A two-helix minibinder against a hemerythrin-like protein

The target was a hemerythrin-like metal-binding protein from Pseudomonadota, or possibly one domain of it.

Target sequence: MLIHWGQRFETGITEIDREHRHLVDLTNSLSASLEKPEPHILQSVFMQLAGYICHHLVSEETLAAHHRVDAALQQRLQQEHQAFVAEIGRLQKKMESDPVHTAQALQACLTDFINHHVLVTDFELAAALPKEHPQRHHEASEAEHRVRTLHGVGGKS

Starting binder, 64 residues: MKLISDEELDKMMEEGMEEYEKQMEEAESEEEAESARKQFKTPMEAIRLYRKFRYEFLKKLRKR

Structure prediction before any mutation:
Amino acid sequence: MLIHWGQRFETGITEIDREHRHLVDLTNSLSASLEKPEPHILQSVFMQLAGYICHHLVSEETLAAHHRVDAALQQRLQQEHQAFVAEIGRLQKKMESDPVHTAQALQACLTDFINHHVLVTDFELAAALPKEHPQRHHEASEAEHRVRTLHGVGGKS
Amino acid sequence: MKLISDEELDKMMEEGMEEYEKQMEEAESEEEAESARKQFKTPMEAIRLYRKFRYEFLKKLRKR
């Protein structure tokens, strides 16, 4: 089943939306090959997920802490992220011995993460963050700065 | 696909430790301190996972 990207995914925070789009694209790529998962595709998906985890999940938690988002929400982010990381690690261990079931379980895991974390918890986070403002005469420098740090888009001084 | 280098991963870990130290210094309650401690686990586990997956990915690429 393919996930259609649309306005319902748009938090309004550019860096968050970009990373969520990447995850949707990965999930759709995996869904397209579930019945005959080629080893290189599944390996590539796991590698890209590891990168997503390093860049995006860490960024969200740092952003939430920096803006002193409600402690219960920060705790929920951390718990959901840790559960996701653990499940990705668990599934990757099974890739060689059972690639068809691993691909199916991974697709279910990603779909669940999108439906219950990306579209729920991350929207609560976005609503608790400062909104991006239209003062953009210096956009190139700010874009480069934000992308190069773990503090994410909300790291404005 | 571009892989994250060990130098970049080390920098991510260093930044995570600096953010943790800042969060602990600014914590005004036990709840905030516990959140900071849990937050530091995320970059630690993420980087560990990435190194493991990268090692296995590159190993298989070399075996062909």

The site was almost entirely helical. It combined a largely nonpolar stretch of the target (F46, M47, A50, G51, I53, C54, V58 and I88) with polar and charged residues such as Q43, E61, R68, Q78, Q92 and E96. The binder's second helix lay along it, assisted by the first helix and the N-terminal loop. All structures and binding effects described here were inferred by computation, not observed. Each mutant was built from, and compared with, the current lead, initially the starting binder.

The first mutant, Y to L at position 50 with F to S at position 57, was a far poorer predicted binder. The binder's Y50 had covered target M47, A50, G51 and C54, while its F57 lay against Q43 and M47. The mutant could not be placed reliably, perhaps because both rings were gone from around M47.

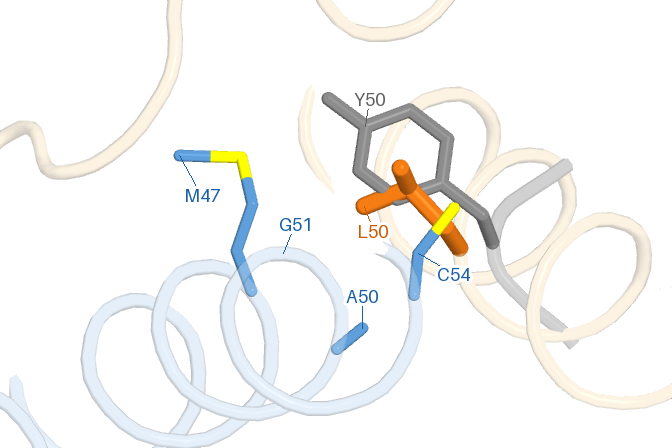
Y to L at position 50 near target M47, A50, G51 and C54, with the old side chain gray, the new one orange and target residues blue. Only one of the repeated predictions is pictured each time, with dashes for its possible hydrogen bonds; only those that persist from model to model count as bonds in the text.

With I to E at position 4 and A to L at position 46, computed binding went down sharply, and no dependable placement emerged. The binder's I4 had rested on target H55, and its A46 on I53 and C54. Either a charge replacing a nonpolar contact or extra bulk against the target helix could have been responsible.

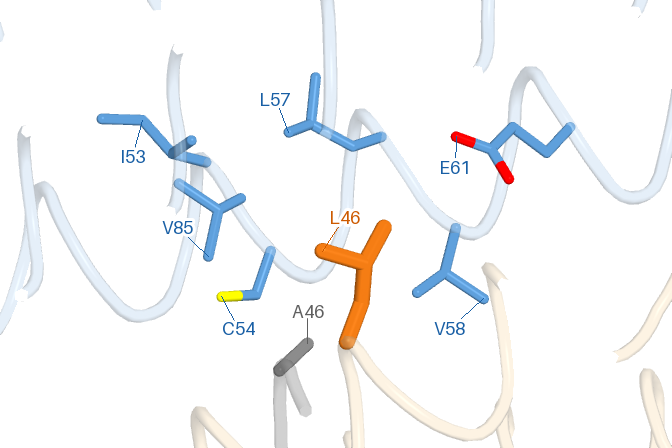
A to L at position 46, with target I53, C54, L57 and V58.

Changing L to Y at position 3 and M to N at position 12 was predicted to diminish binding greatly. The binder's L3 had touched target M47, while M12 only grazed C54 and H55. The mutant's position was too uncertain to reveal a cause.

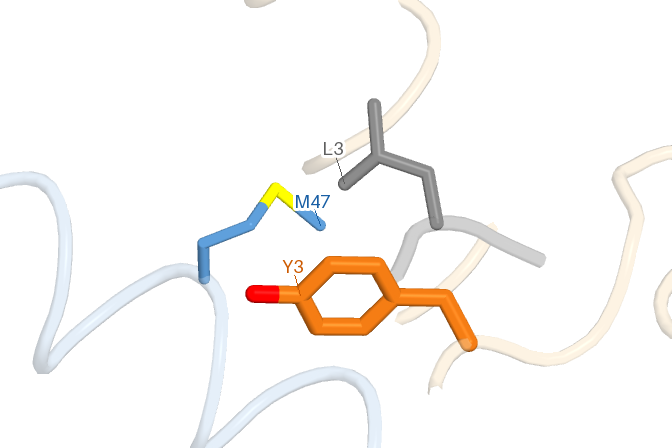
L to Y at position 3 beside target M47, with the mutant overlaid on the earlier design's pose.

The modelled interface deteriorated with Q to V at position 23 and R to E at position 54. Valine gave up the glutamine's contact with target A65, whereas glutamate still reached M47. The binder's E32 also lost its salt bridge to target R68, and its E19 left T62, suggesting that this end of the interface had loosened.

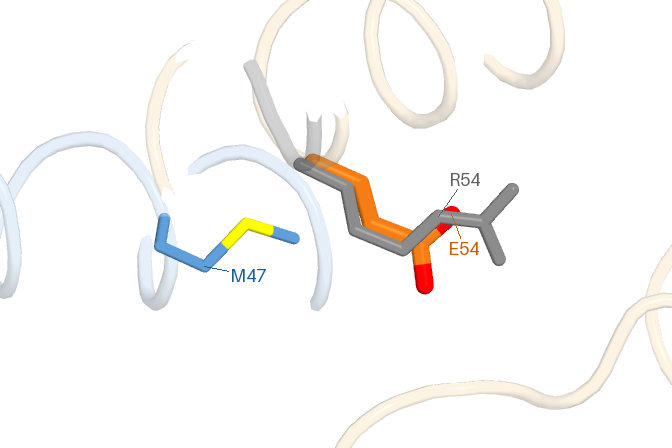
R to E at position 54, next to target M47.

Combining F to Y at position 57 with R to Q at position 64 was expected to enhance affinity, and this mutant became the current lead. Tyrosine kept the ring against target Q43 and M47, where its hydroxyl might suit the partly polar surroundings. Position 64 made no lasting contact either way. The binder's M12 gained target H55 while its L3 and F53 lost M47, so the contacts offered no clear explanation.

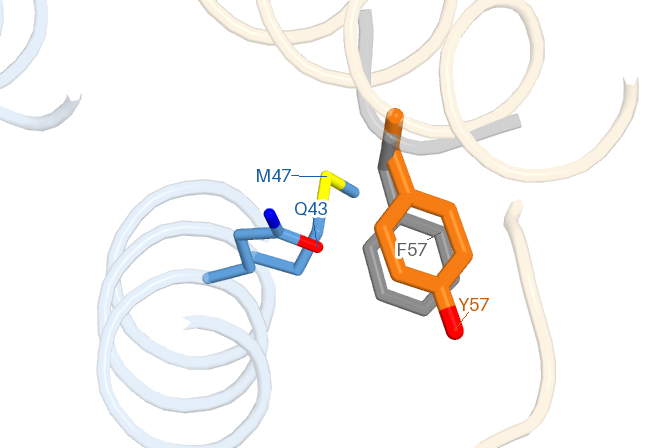
F to Y at position 57, with target Q43 and M47.

Computed binding fell steeply on changing E to K at position 26 and A to I at position 46. The lysine put a positive charge near target R68. Isoleucine added V58 and V85 to the alanine's target contacts, but hydrogen bonds from binder S35 and K38 to target Q78 and Q82 disappeared. Charge repulsion, a helix wedged out of place, or both could account for this.

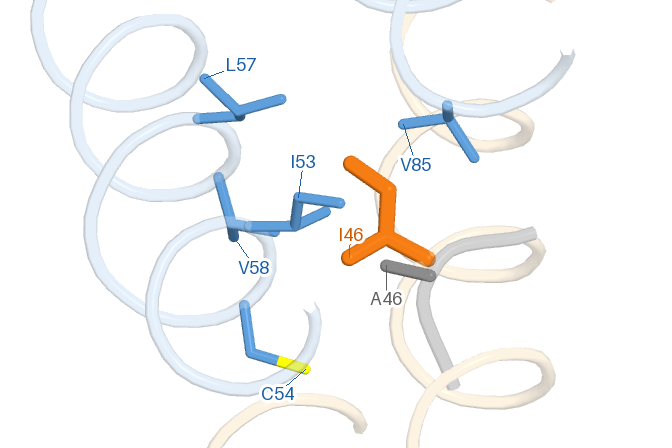
A to I at position 46 among target I53, C54, V58 and V85.

A much poorer predicted binder also came from E to S at position 32 with Q to T at position 39. Serine could not maintain the salt bridge to target R68. Threonine hydrogen-bonded to target Q78 but no longer lay against E61, and hydrogen bonds from binder S35, K38 and E56 were lost. One new polar contact apparently could not repay these losses.

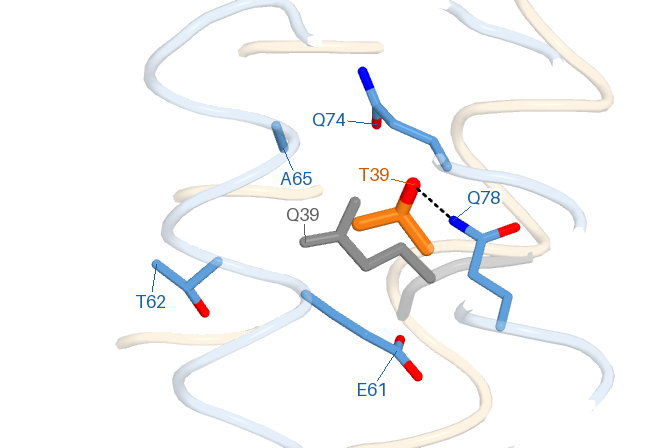
Q to T at position 39, near target E61 and Q78.

The pairing of E to R at position 28 and Q to H at position 39 left computed binding essentially unchanged, and it was not kept. Histidine preserved the contact with target E61, though not with Q78. Arginine replaced a salt bridge to target R68 with a like-charged contact, so that bridge from position 28 seemed dispensable.

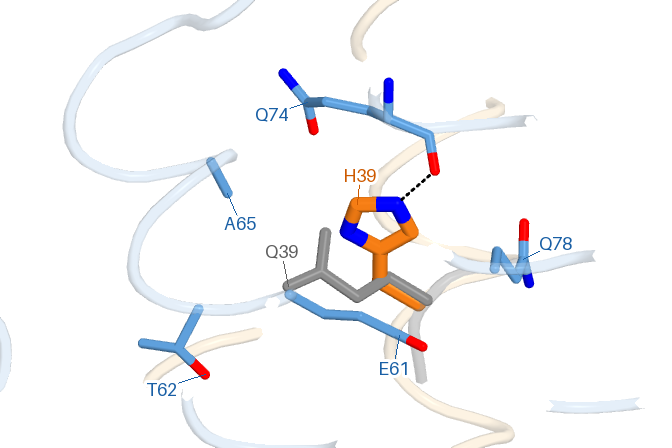
Q to H at position 39, near target E61 and Q78.

Introducing Q to Y at position 39 and A to F at position 46 was expected to reduce affinity. Tyrosine traded target E61 and Q78 for a hydrogen bond to T62, and phenylalanine spread beyond I53 and C54 to L57, V58, H81 and V85. As with isoleucine at 46, binder S35 and K38 lost hydrogen bonds, hinting that bulk here disturbed the helix's seating.

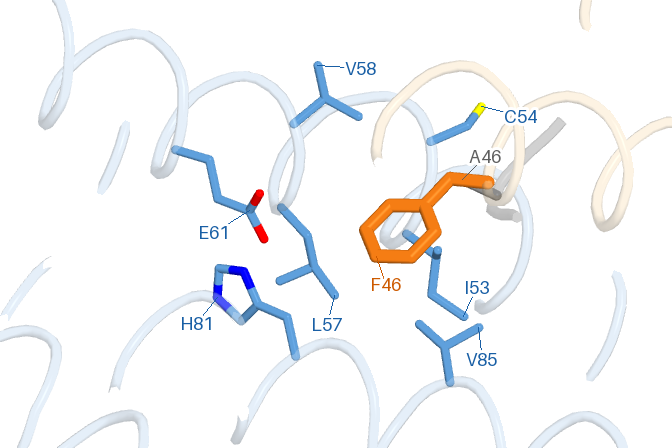
A to F at position 46, with target I53, C54, L57, H81 and V85.

With K to R at position 22 and Q to R at position 23, the modelled interface improved, and both mutations were carried forward. The binder's R23 lay against target A65, which glutamine had only brushed, plausibly through its longer reach. R22 had no stable partner, although the old lysine had skimmed target H66. Elsewhere, binder M1, L3 and T42 gained contacts with target Q48, M47 and V58, respectively.

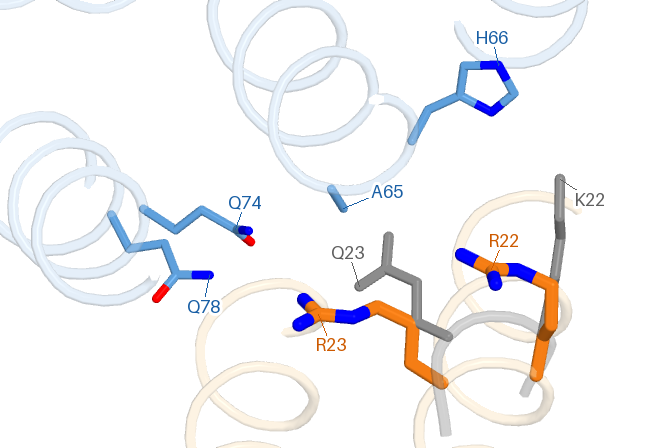
K to R at position 22 and Q to R at position 23, with target A65 and H66.

Replacing F with P at position 53 and R with D at position 54 was predicted to diminish binding. The binder's F53 had sat among target F46, M47, A50, I88, G89 and Q92, with R54 also on M47. Neither replacement held a contact, and the binder adopted a different pose. Proline both removes the ring and tends to break helices, making it a likely contributor.

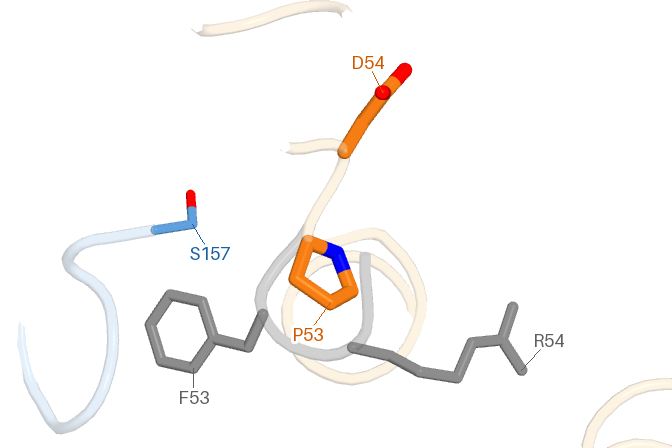
F to P at position 53 and R to D at position 54, with target S157 and the old binder overlaid on the new pose.

The mutant carrying L to Q at position 9 and L to M at position 49 was a far poorer predicted binder. Both leucines had been marginal to the interface. Glutamine now hydrogen-bonded to the target backbone at M47 and Q48, and methionine met A50 and I88. However, the binder shifted, its M1 leaving target S44, M47 and Q48 for S29 and L30, so the new contacts seemed to cost the original fit.

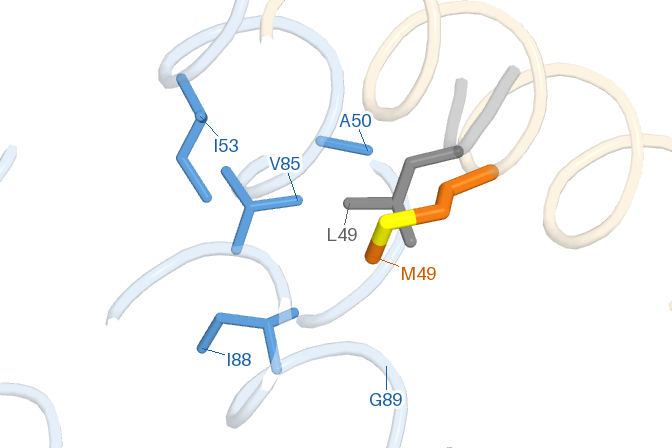
L to M at position 49, near target A50, I53, V85 and I88.

Computed binding dropped heavily with Q to E at position 39 and Y to L at position 57. Glutamate pressed against target E61, which glutamine had only skirted in the current lead, bringing two acids together. Leucine still reached target Q43 and M47, but without a ring's broad face. Either might have been costly, and binder T42 also lost target V58.

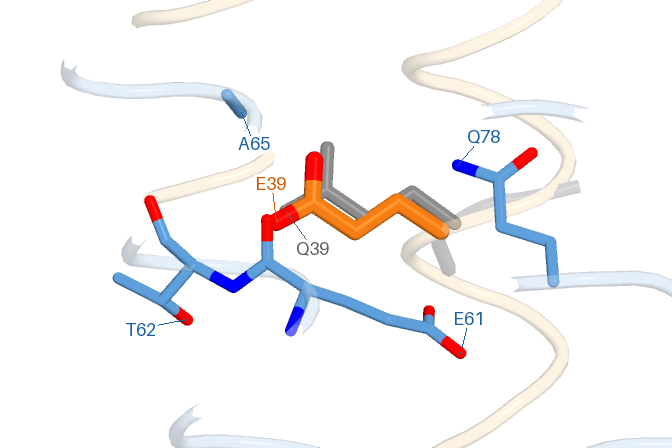
Q to E at position 39, with target E61, T62, A65 and Q78.

Changing T to L at position 42 and A to G at position 46 was predicted to boost binding, and this mutant became the current lead. Threonine had touched target V58 and hydrogen-bonded to E61. Leucine surrendered that bond but nestled among I53, L57, V58, E61 and H81, while glycine largely withdrew from I53 and C54. Nonpolar bulk may reach this patch better from 42 than from 46, although neither mutation was tried alone. The binder's R22 also gained a hydrogen bond to target H66.

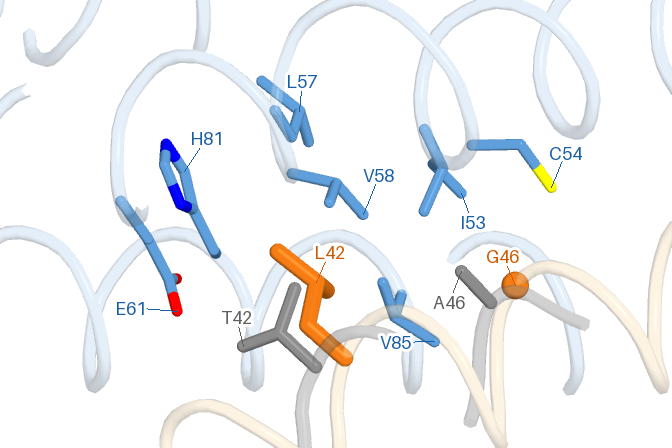
T to L at position 42 and A to G at position 46, with target I53, C54, L57, V58, E61 and H81.

A large reduction in affinity was expected from Y to S at position 50 with E to N at position 56. The tyrosine had covered target M47, A50 and G51, and the glutamate had leaned on Q43. As with the earlier leucine at 50, no trustworthy pose was found, consistent with a need for the large ring.

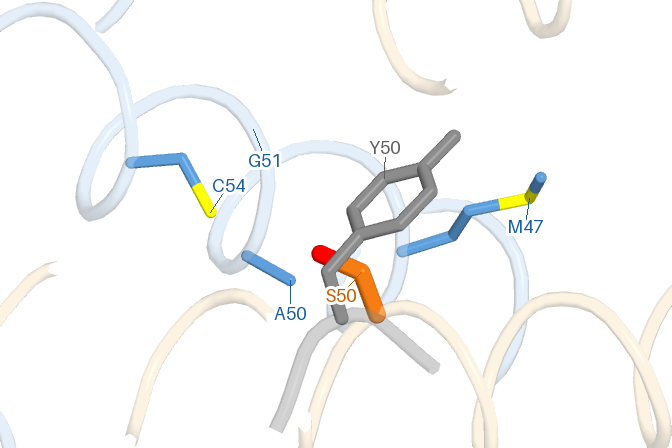
Y to S at position 50, with target M47, A50, G51 and C54.

The modelled interface was about as good after F to Y at position 53 and K to T at position 60, and the current lead stayed. Tyrosine retained target F46, M47, A50 and Q92 but not I88. Threonine kept target P39 and H40 while losing Q43, M95 and the salt bridge to E96, which therefore appeared inessential.

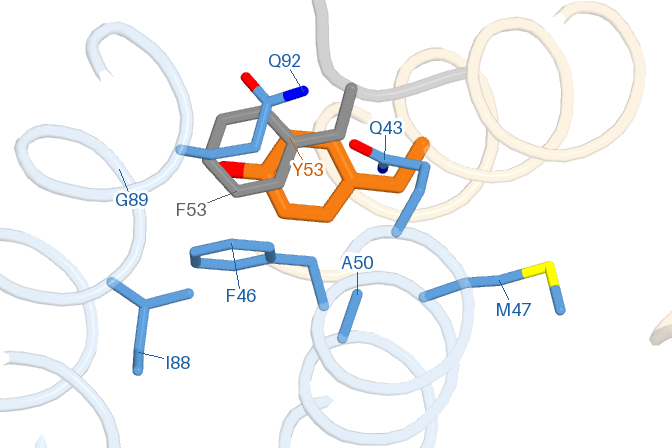
F to Y at position 53, among target F46, M47, A50, I88 and Q92.

Computed binding went down with K to R at position 38 and Y to H at position 50. Arginine hydrogen-bonded to target Q78, which lysine had scarcely reached. Histidine, however, touched only target A50, leaving M47 and G51, so a smaller, more polar ring seemed an inadequate substitute. Hydrogen bonds from binder E19 and R22 to target H66 also vanished.

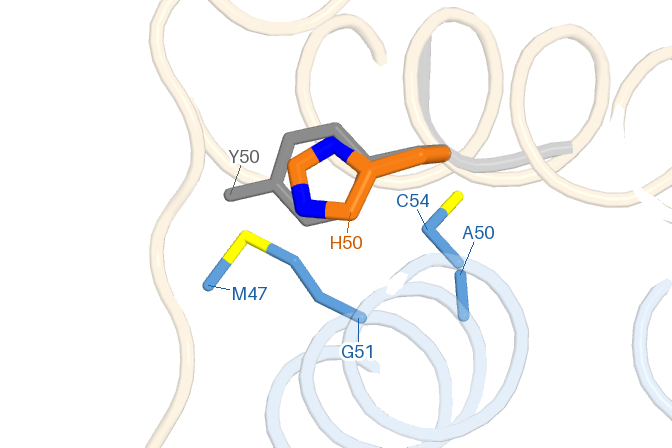
Y to H at position 50, with target M47, A50, G51 and C54.

Substituting E to Y at position 15 and E to I at position 26 gave a poorer predicted binder. Neither glutamate had held the target steadily, nor did the isoleucine, while tyrosine added contacts with target T62 and L150. The contacts did not explain the decline.

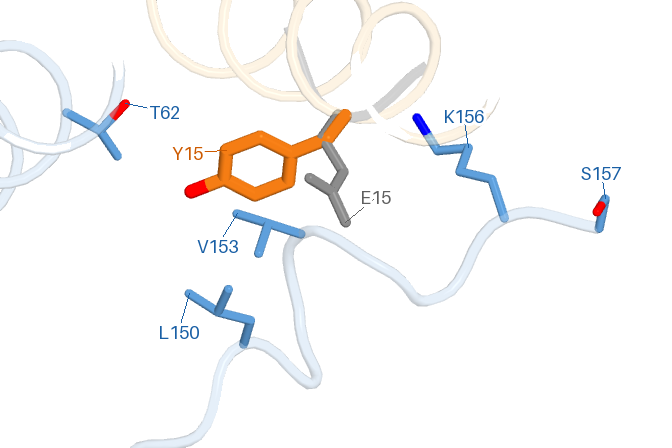
E to Y at position 15, near target T62 and L150.

The modelled interface deteriorated with E to Y at position 31 and K to I at position 38. Both original residues had made only glancing contact. Tyrosine hydrogen-bonded to the backbone of target A71 and isoleucine lay on Q78, but binder E19 and R22 again lost their bonds to target H66, perhaps outweighing these gains.

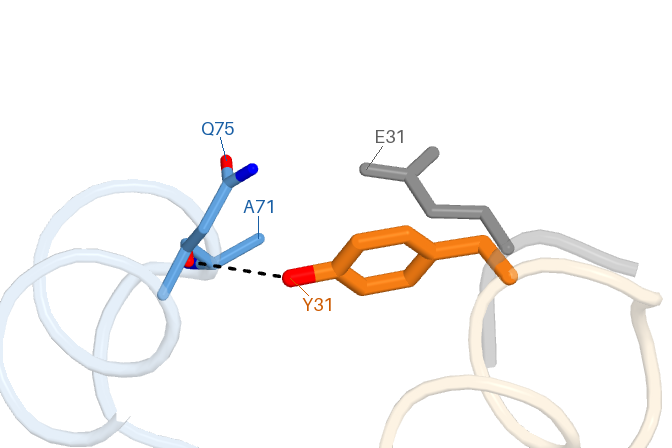
E to Y at position 31, with target A71 and Q75.

The best design overall was thus the mutant that introduced L42 and G46, also carrying R22, R23, Y57 and Q64. It was a far better predicted binder than the start, with a confidently modelled interface.

Final sequence: MKLISDEELDKMMEEGMEEYERRMEEAESEEEAESARKQFKLPMEGIRLYRKFRYEYLKKLRKQ

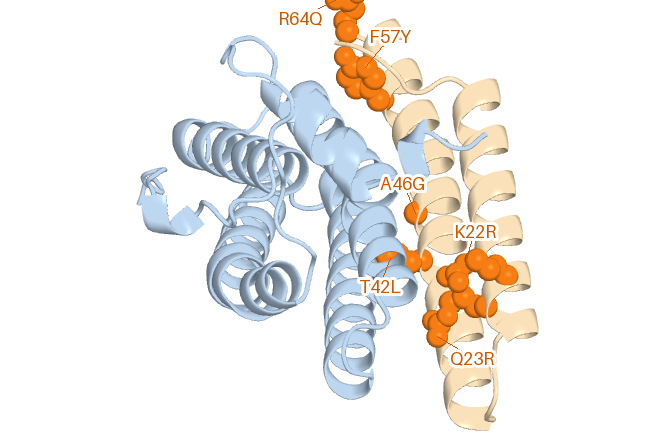
The final complex, with the target pale blue, the binder pale orange and side chains that differ from the start as orange spheres.

Because mutations came in pairs, preferences at single positions remain inferences. The predictions favored aromatic rings around target M47: tyrosine at binder position 50, phenylalanine or tyrosine at 53, and tyrosine at 57. They favored leucine at 42, facing target I53, L57 and V58, together with glycine at 46. At the margins, they favored keeping nonpolar L3 and I4, an acid at 32 for target R68, E19 and R22 for target H66, R23 over target A65, and glutamine or histidine at 39. Salt bridges from positions 28 and 60 appeared optional.

The predictions disfavored mutants with bulk at 46, smaller side chains at 50 or 57, proline at 53, or an acid at 39 or 54. Added contacts were no guarantee of better computed binding, especially when existing hydrogen bonds or the binder's seating were lost in exchange.